Scientist: The starting design is an 84-residue minibinder against the sulfur carrier protein ThiS from Pseudomonadota.

The target sequence is: MRISVTVNGTKREFEAPVNIGGALKVEGYEGMLVAVAVNGHFVPKAQHGVSRLKDGDEVEIVSPMQGG

The binder starts as: SPARRRTFVAEYEGDAIIVTIFERGRETRYRVDPDGTVTKVDANGNPLPNPDPSDVSMASVVAQFVREDFPNDPGPLYMRLRQL

A model of the two together, with the target as the first chain:
């Protein structure tokens, strides 16, 4: 089953069930230190592997700027 | 529409975290207390009215991330939304 999730203002589709960790991997954030909010609420990193996304969720991904 | 372009600077001030949000040349400051209360503040830390709800939500998110992953005051931490 496919779900539509907004990631940083852009619609993305995922094959459900999908948790935040899985979505981060698909979106190219695997292994990165990032802050994640779902529907305006912070989701701690410890919850990324168990917090499932739902159709219509709004996800914000924020990362520290790093020198290059 | 594209995601909002906001840059966040977060730093501890005592037990609170000050989150400064830059968007379209505008700078807005919020104090996030340890209990999670978010207050819009001026440059001197005095409360201001009419906080933007989206800013309040993101200041809370940024502050919680900083407390979780940078518990030993790293100085100013620059963050931005990550997308194309």
């Amino acid at each position: 089953m496919r779900i539509s999730v907004t990631v940083n203002g852009t619609k993305r589709e995922f094959e459900a069930p999908v948790n935040i960790g899985g979505a981060l991997k698909v979106e190219g954030y695997e292994g990165m230190l990032v802050a994640v909010a779902v529907n305006g609420h912070f989701v701690p990193k410890a919850q990324h592997g168990v917090s499932r996304l739902k159709d219509g969720d709004e996800v914000e991904i924020v990362s520290p700027m790093q020198g290059g | 529409s594209p995601a909002r372009r906001r840059t966040f600077v977060a730093e501890y001030e005592g037990d609170a975290i000050i989150v400064t949000i830059f968007e379209r040349g505008r700078e807005t400051r919020y104090r996030v207390d340890p209990d999670g209360t978010v207050t819009k503040v001026d440059a001197n830390g005095n409360p201001l009215p009419n906080p933007d709800p989206s800013d309040v939500s993101m200041a809370s998110v940024v502050a919680q991330f900083v407390r979780e992953d940078f518990p030993n005051d790293p100085g100013p931490l620059y963050m931005r939304l990550r997308q194309l």

How does it sit?

Colleague: The structures and binding effects, however plausible, are all computed rather than measured. A binder strand and the following loop pair with the target's backbone, linking binder Tyr78, Arg80 and Arg82 to target Met65, Ser63 and Ile61. A binder helix sets Phe65 against a hydrophobic patch of target Leu33, Val34, Ala35, Phe42 and Pro64. Binder Phe8 and Met79 meet target Val62, while binder Met58 rests against target Glu60.

Scientist: Each change is to the incumbent, the best binder so far. What does Arg82→Pro do to the modelled strength of the complex?

Colleague: It is predicted to weaken it, so the starting design stays. Arg82 makes backbone hydrogen bonds to target Asn8 and Ile61 and touches Tyr29 and Ser63. Proline, which has no backbone NH, keeps only the Tyr29 contact, and binder Met58 leaves target Glu60. These losses may account for the drop in this design.

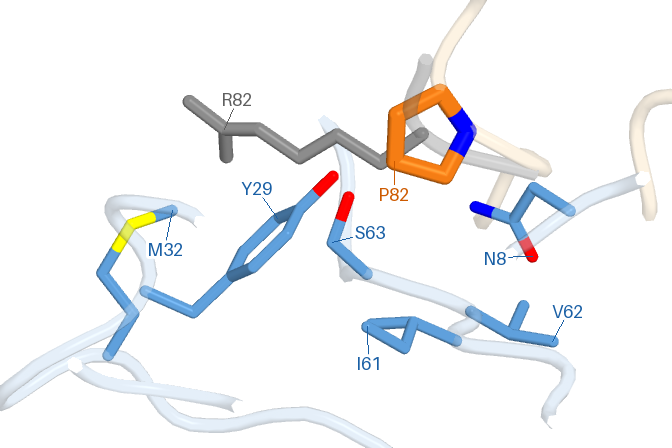
Arg82→Pro, with the old side chain gray, the new one orange, and target residues including Asn8, Tyr29, Ile61 and Ser63 blue. Only one of the repeated predictions is pictured each time, with dashes for its possible hydrogen bonds; some don't hold up in repeat predictions, and the text doesn't count them.

Scientist: Can I order Leu81→Pro without worrying about losing binding?

Colleague: Yes, predicted binding improves, and this becomes the incumbent. Either residue only grazes target Asn8, Ile61 and Val62. The gains lie elsewhere: binder Arg6 forms a salt bridge with target Glu60, binder Phe70 meets target Pro64, and binder Arg82 hydrogen-bonds to target Ser63. Proline restricts the backbone and may hold the strand in a suitable shape.

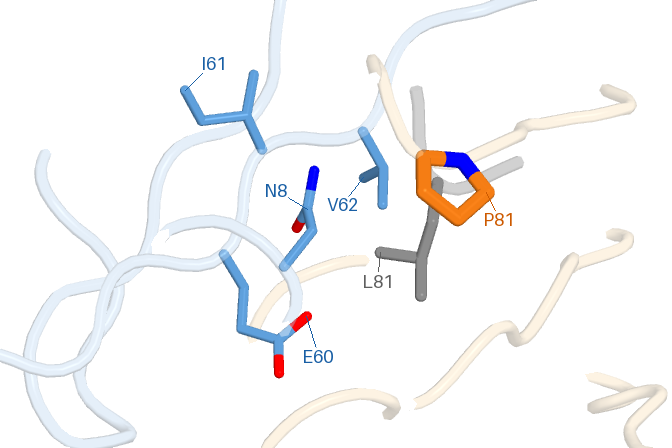
Leu81→Pro beside target Asn8, Glu60, Ile61 and Val62.

Scientist: In your opinion, does Tyr78→Val push the predicted affinity up or down?

Colleague: Up, by the prediction, so Val78 joins Pro81 in the incumbent. Both tyrosine and valine touch target Met65 and pair with its backbone, so the contacts don't explain the gain. Valine's branched side chain generally favors strands, which might help.

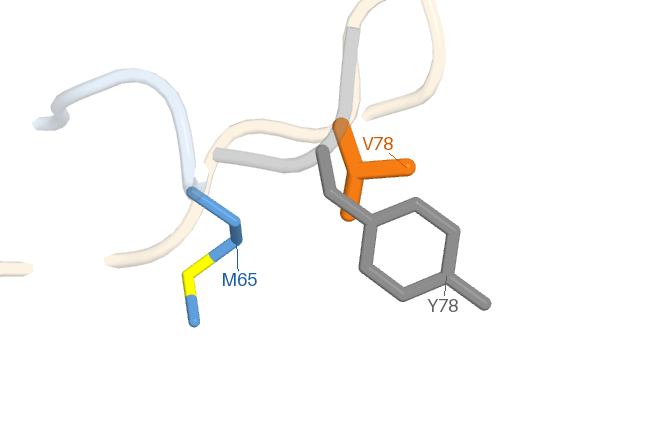
Tyr78→Val beside target Met65.

Scientist: What does Ile21→Val do to the complex?

Colleague: Nothing notable is predicted, and the incumbent stays. This position, in the binder's second strand, makes no lasting target contact with either residue, so trimming a methyl group appears to be tolerated.

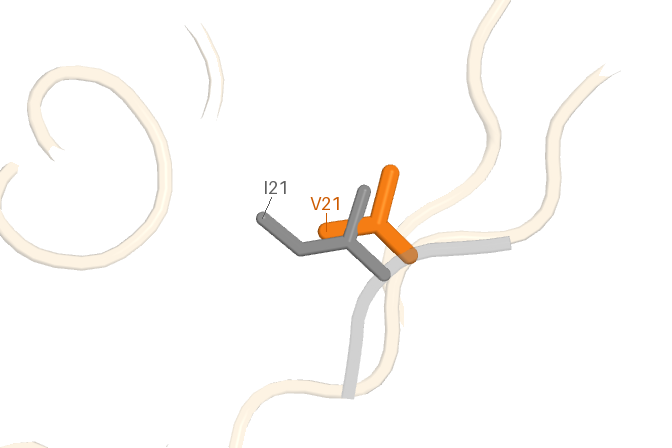
Ile21→Val, with no target residue near enough to draw.

Scientist: Could I order Asn44→Asp and expect to keep binding?

Colleague: Yes, binding is expected to hold steady, though the change isn't kept. Neither residue engages the target from this binder loop. Elsewhere, binder Pro81 gains contact with target Asn8 while binder Val78 stops resting against target Met65, with no evident net effect.

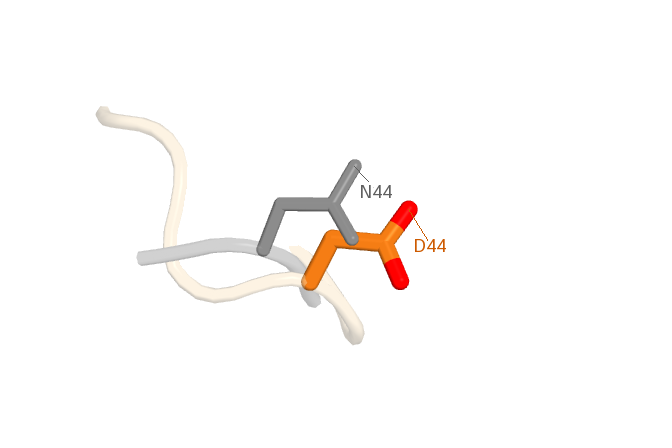
Asn44→Asp, with no target residue within drawing range.

Scientist: Which way does Arg82→Pro move the predicted affinity of the current incumbent?

Colleague: Neither way, the prediction suggests, and Arg82 stays. Proline gives up the hydrogen bonds to target Asn8, Ile61 and Ser63 but lies against Tyr29, Met32 and Ile61. Binder Glu68, Gln83 and Leu84 also lose contacts. The nonpolar contact may compensate this time. Since the same change hurt the starting design, its cost seems to depend on the surrounding sequence.

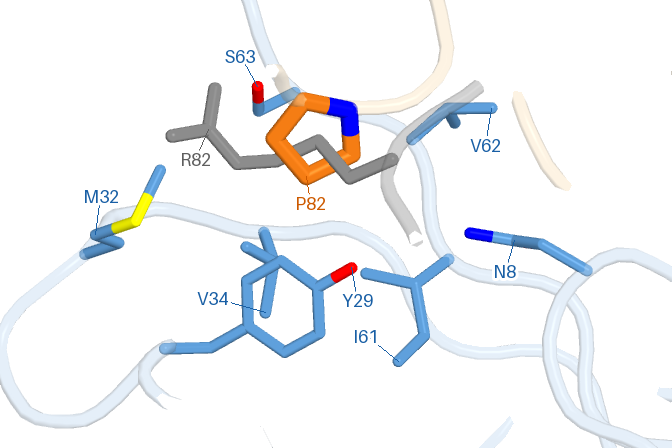
Arg82→Pro among target residues including Asn8, Tyr29, Met32, Ile61 and Ser63.

Scientist: How does Met79→Phe affect the computed strength of the complex?

Colleague: It weakens it greatly in the prediction, so Met79 stays. From the pairing strand, methionine lies across target Val62, Ser63 and Pro64. Phenylalanine loses Val62, and on the binder helix Phe65 loses target Phe42 while Glu68 loses target Pro44 and Lys45. A rigid ring probably fits poorly where a flexible chain lay, disturbing the helix too.

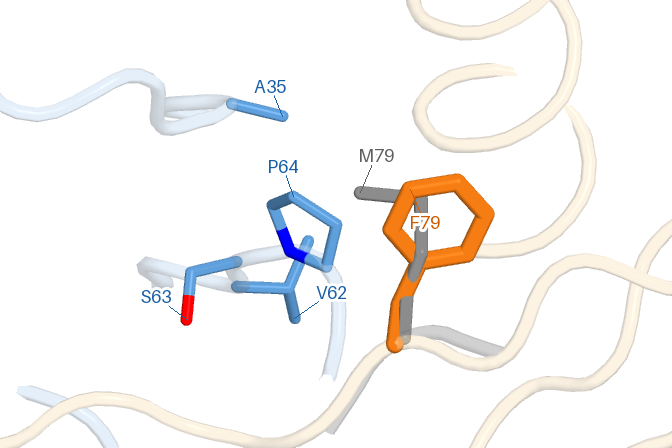
Met79→Phe beside target Ala35, Val62, Ser63 and Pro64.

Scientist: Is Phe65→Tyr safe to order?

Colleague: No, predicted binding drops sharply, and the incumbent stands. Tyrosine touches the same hydrophobic patch, although binder Phe70 loses target Pro64. The contacts alone hardly explain so large a drop. The added hydroxyl may be costly to bury among nonpolar groups without a hydrogen-bond partner.

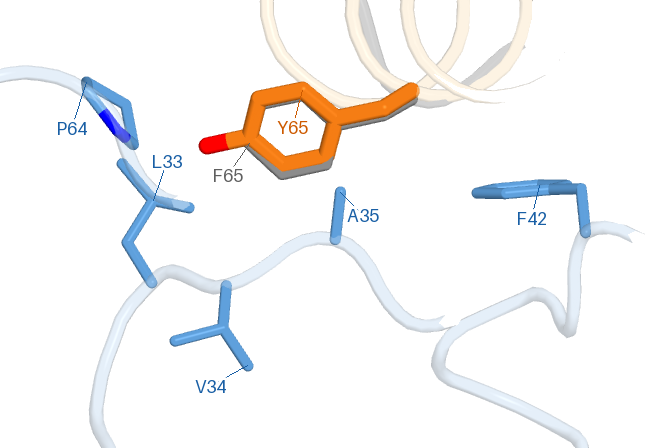
Phe65→Tyr with target Leu33, Val34, Ala35, Phe42 and Pro64.

Scientist: What's your view of Phe65→Arg: expected affinity up or down?

Colleague: Far down, as computed, so it is dropped. The binder no longer has a reliable placement on the target, so I can't describe new contacts. A charged side chain is presumably a poor match for the nonpolar patch that phenylalanine covers.

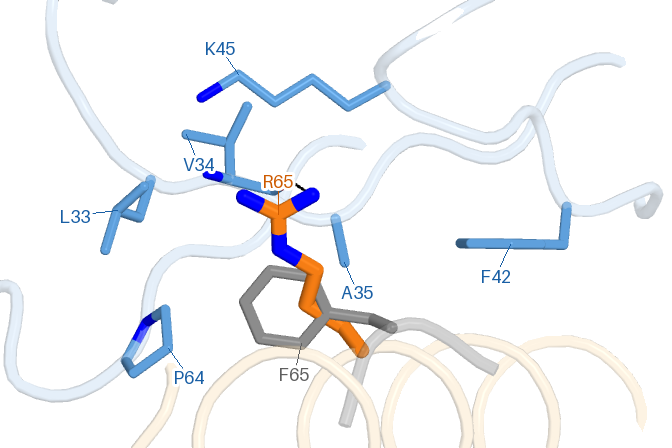
Phe65→Arg with target residues including Leu33, Phe42, Lys45 and Pro64.

Scientist: What does Phe8→Arg do to the complex?

Colleague: It is predicted to weaken it severely, so Phe8 remains. From the binder's first strand, arginine still reaches target Val62, but binder Glu68 loses its hydrogen bond to target Lys45, and binder Val78 no longer rests against target Met65. Reaching the valine seems insufficient, as its hydrocarbon side chain probably prefers a nonpolar partner.

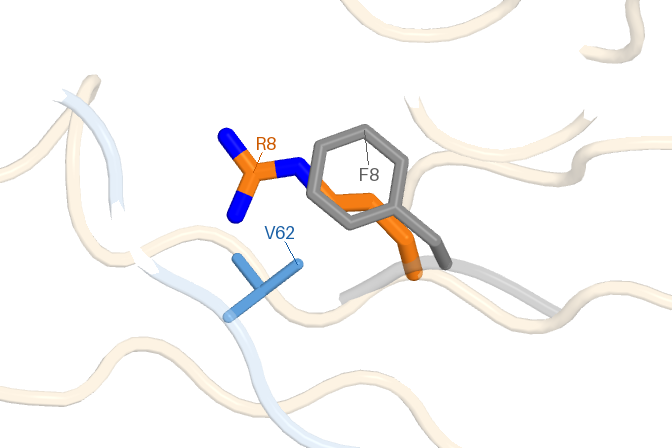
Phe8→Arg beside target Val62.

Scientist: Can I order Leu77→Met without risking binding?

Colleague: Yes, modelled binding is about the same, and the incumbent keeps Leu77. Leucine, in the pairing strand, has no persistent target contact. Methionine reaches target Pro64, but binder Phe70 loses that same residue, so one contact may simply replace another.

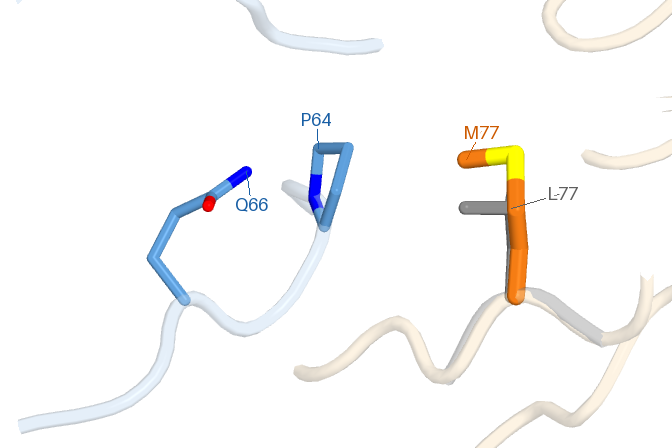
Leu77→Met beside target Pro64 and Gln66.

Scientist: Would you expect Met58→Ser to raise or lower affinity?

Colleague: The prediction lowers it a great deal, so Met58 stays. Methionine extends from the binder helix to lie against target Glu60, which the short serine scarcely reaches. Binder Phe70 also loses target Pro64. Although the target residue is charged, this position seems to need length and nonpolar bulk.

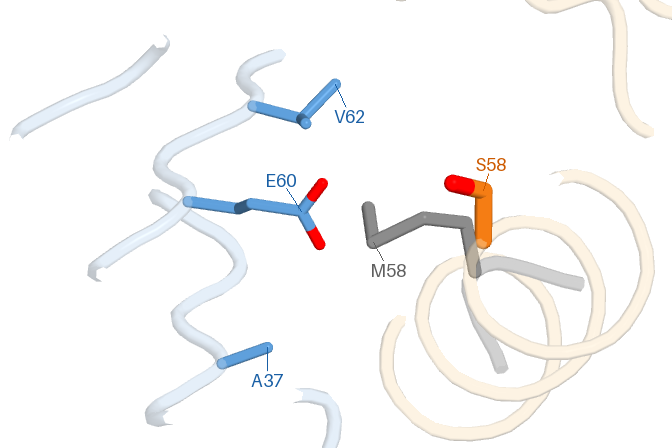
Met58→Ser beside target Ala37, Glu60 and Val62.

Scientist: What happens to the complex with Phe8→Gln?

Colleague: It is predicted to be much weaker, and the incumbent is unchanged. Glutamine only brushes target Val62, where phenylalanine sits snugly. With both a charged and a neutral polar replacement faring badly, the likely common cause is loss of the hydrophobic ring.

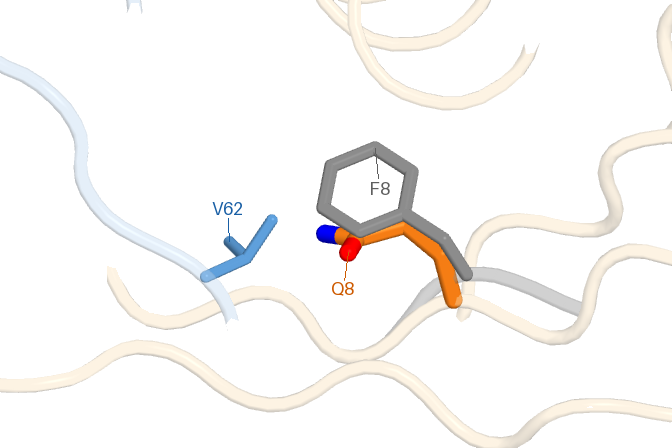
Phe8→Gln beside target Val62.

Scientist: Could I order Arg6→Tyr without concern?

Colleague: No, binding is expected to fall steeply, so Arg6 stays. This binder loop residue formed a salt bridge with target Glu60 in an earlier round, but only skims it in the incumbent. Tyrosine has no stable target contact, and hydrogen bonds from binder Arg82 to target Ser63 and binder Leu84 to target Arg12 disappear. Positive charge near Glu60 may matter even without close contact.

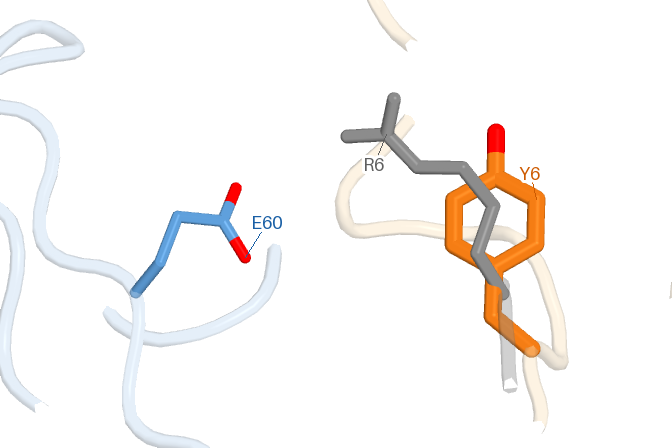
Arg6→Tyr with target Glu60.

Scientist: Do you expect Gln83→Arg to push affinity up or down?

Colleague: Neither, it seems from the prediction, so Gln83 is retained. In the binder's tail, arginine loses the hydrogen bond to target Thr10 but keeps the backbone one to target Tyr29. That suggests the glutamine side chain is not essential.

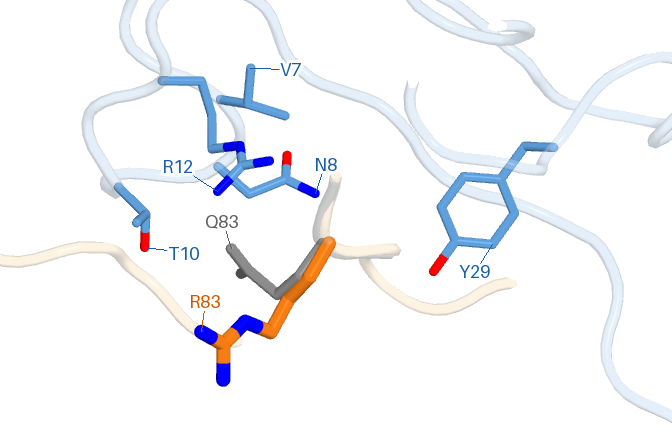
Gln83→Arg among target Val7, Asn8, Thr10, Arg12 and Tyr29.

Scientist: What does Phe65→Pro do to the modelled strength of the complex?

Colleague: It brings a large predicted loss and is discarded. No dependable bound arrangement emerges. Proline removes the ring covering the target's hydrophobic patch and tends to disrupt helices, and either effect could contribute.

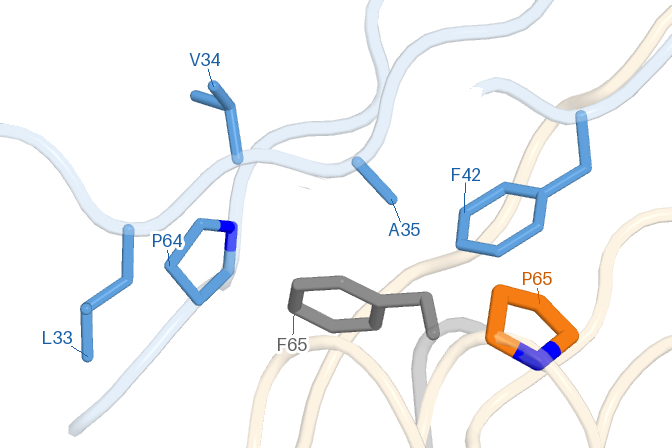
Phe65→Pro with target Leu33, Val34, Ala35, Phe42 and Pro64.

Scientist: Can I order Arg80→Tyr and expect binding to hold?

Colleague: No, predicted binding drops, so Arg80 stays. Tyrosine preserves the strand's backbone bond to target Ser63 but loses contact with Met65. Binder Val78 also stops leaning on that methionine, and binder Glu68 loses target Pro44 and Lys45. New contacts from binder Leu77 to target Pro64 and binder Leu84 to target Phe14 apparently don't compensate. Arginine's long, flexible chain may lie along Met65 better than a ring can.

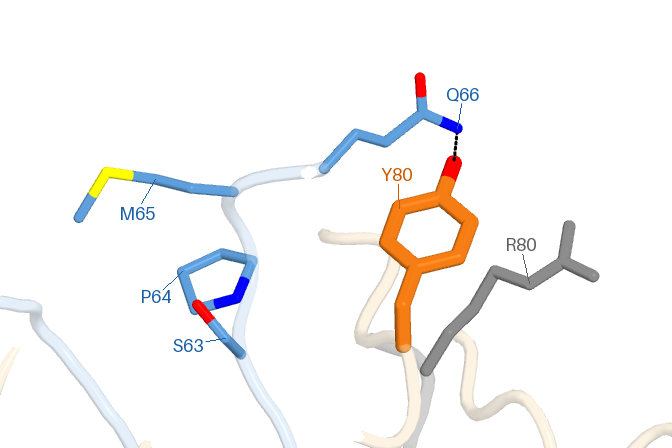
Arg80→Tyr beside target Ser63, Pro64, Met65 and Gln66.

Scientist: And your opinion on Pro81→Glu: does predicted affinity rise or fall?

Colleague: It falls by a wide margin in the prediction, so Pro81 remains. Where proline only lightly touches the target, glutamate puts a negative charge near target Glu60. Binder Phe70 loses target Pro64, and binder Leu84 loses target Arg12 and Ile61. Charge repulsion and the loss of proline's backbone restraint are both plausible causes.

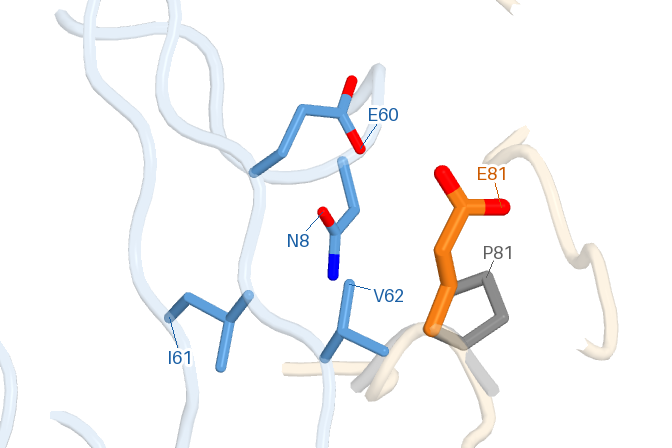
Pro81→Glu beside target Asn8, Glu60, Ile61 and Val62.

Scientist: Which design comes out best overall?

Colleague: The one carrying Leu81→Pro and Tyr78→Val. It is predicted to bind better than the start, and its interface is modelled with confidence.

Its sequence is: SPARRRTFVAEYEGDAIIVTIFERGRETRYRVDPDGTVTKVDANGNPLPNPDPSDVSMASVVAQFVREDFPNDPGPLVMRPRQL

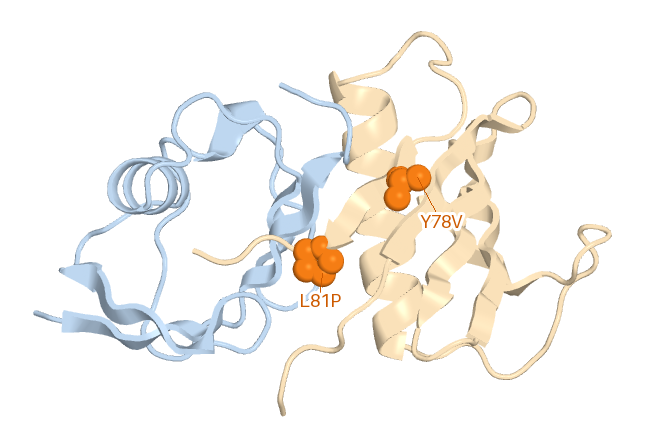
The whole final complex, with the target pale blue, the binder pale orange, and the changed side chains, Val78 and Pro81, as orange spheres.

Scientist: So what does this target want from a binder?

Colleague: The predictions favor backbone pairing alongside a closely fitted hydrophobic surface. Binder positions 78, 80 and 82 pair with target Met65, Ser63 and Ile61. Along that stretch, valine is preferred to tyrosine at 78, arginine to tyrosine at 80, and proline to leucine or glutamate at 81. Proline at 82 is at best neutral.

For the hydrophobic surface, they favor binder Phe65 on the target patch around Leu33, Phe42 and Pro64, binder Phe8 and a flexible Met79 against target Val62, and the long binder Met58 against target Glu60. Near that glutamate, they favor keeping binder Arg6 and avoiding negative charge at binder position 81.

They also argue against polar or charged replacements at binder positions 8 and 65, even an added hydroxyl at 65, and against proline at 65, a ring at 79 or a small polar residue at 58. Binder positions 21, 44, 77 and 83 tolerate the changes tried, but with no predicted gain.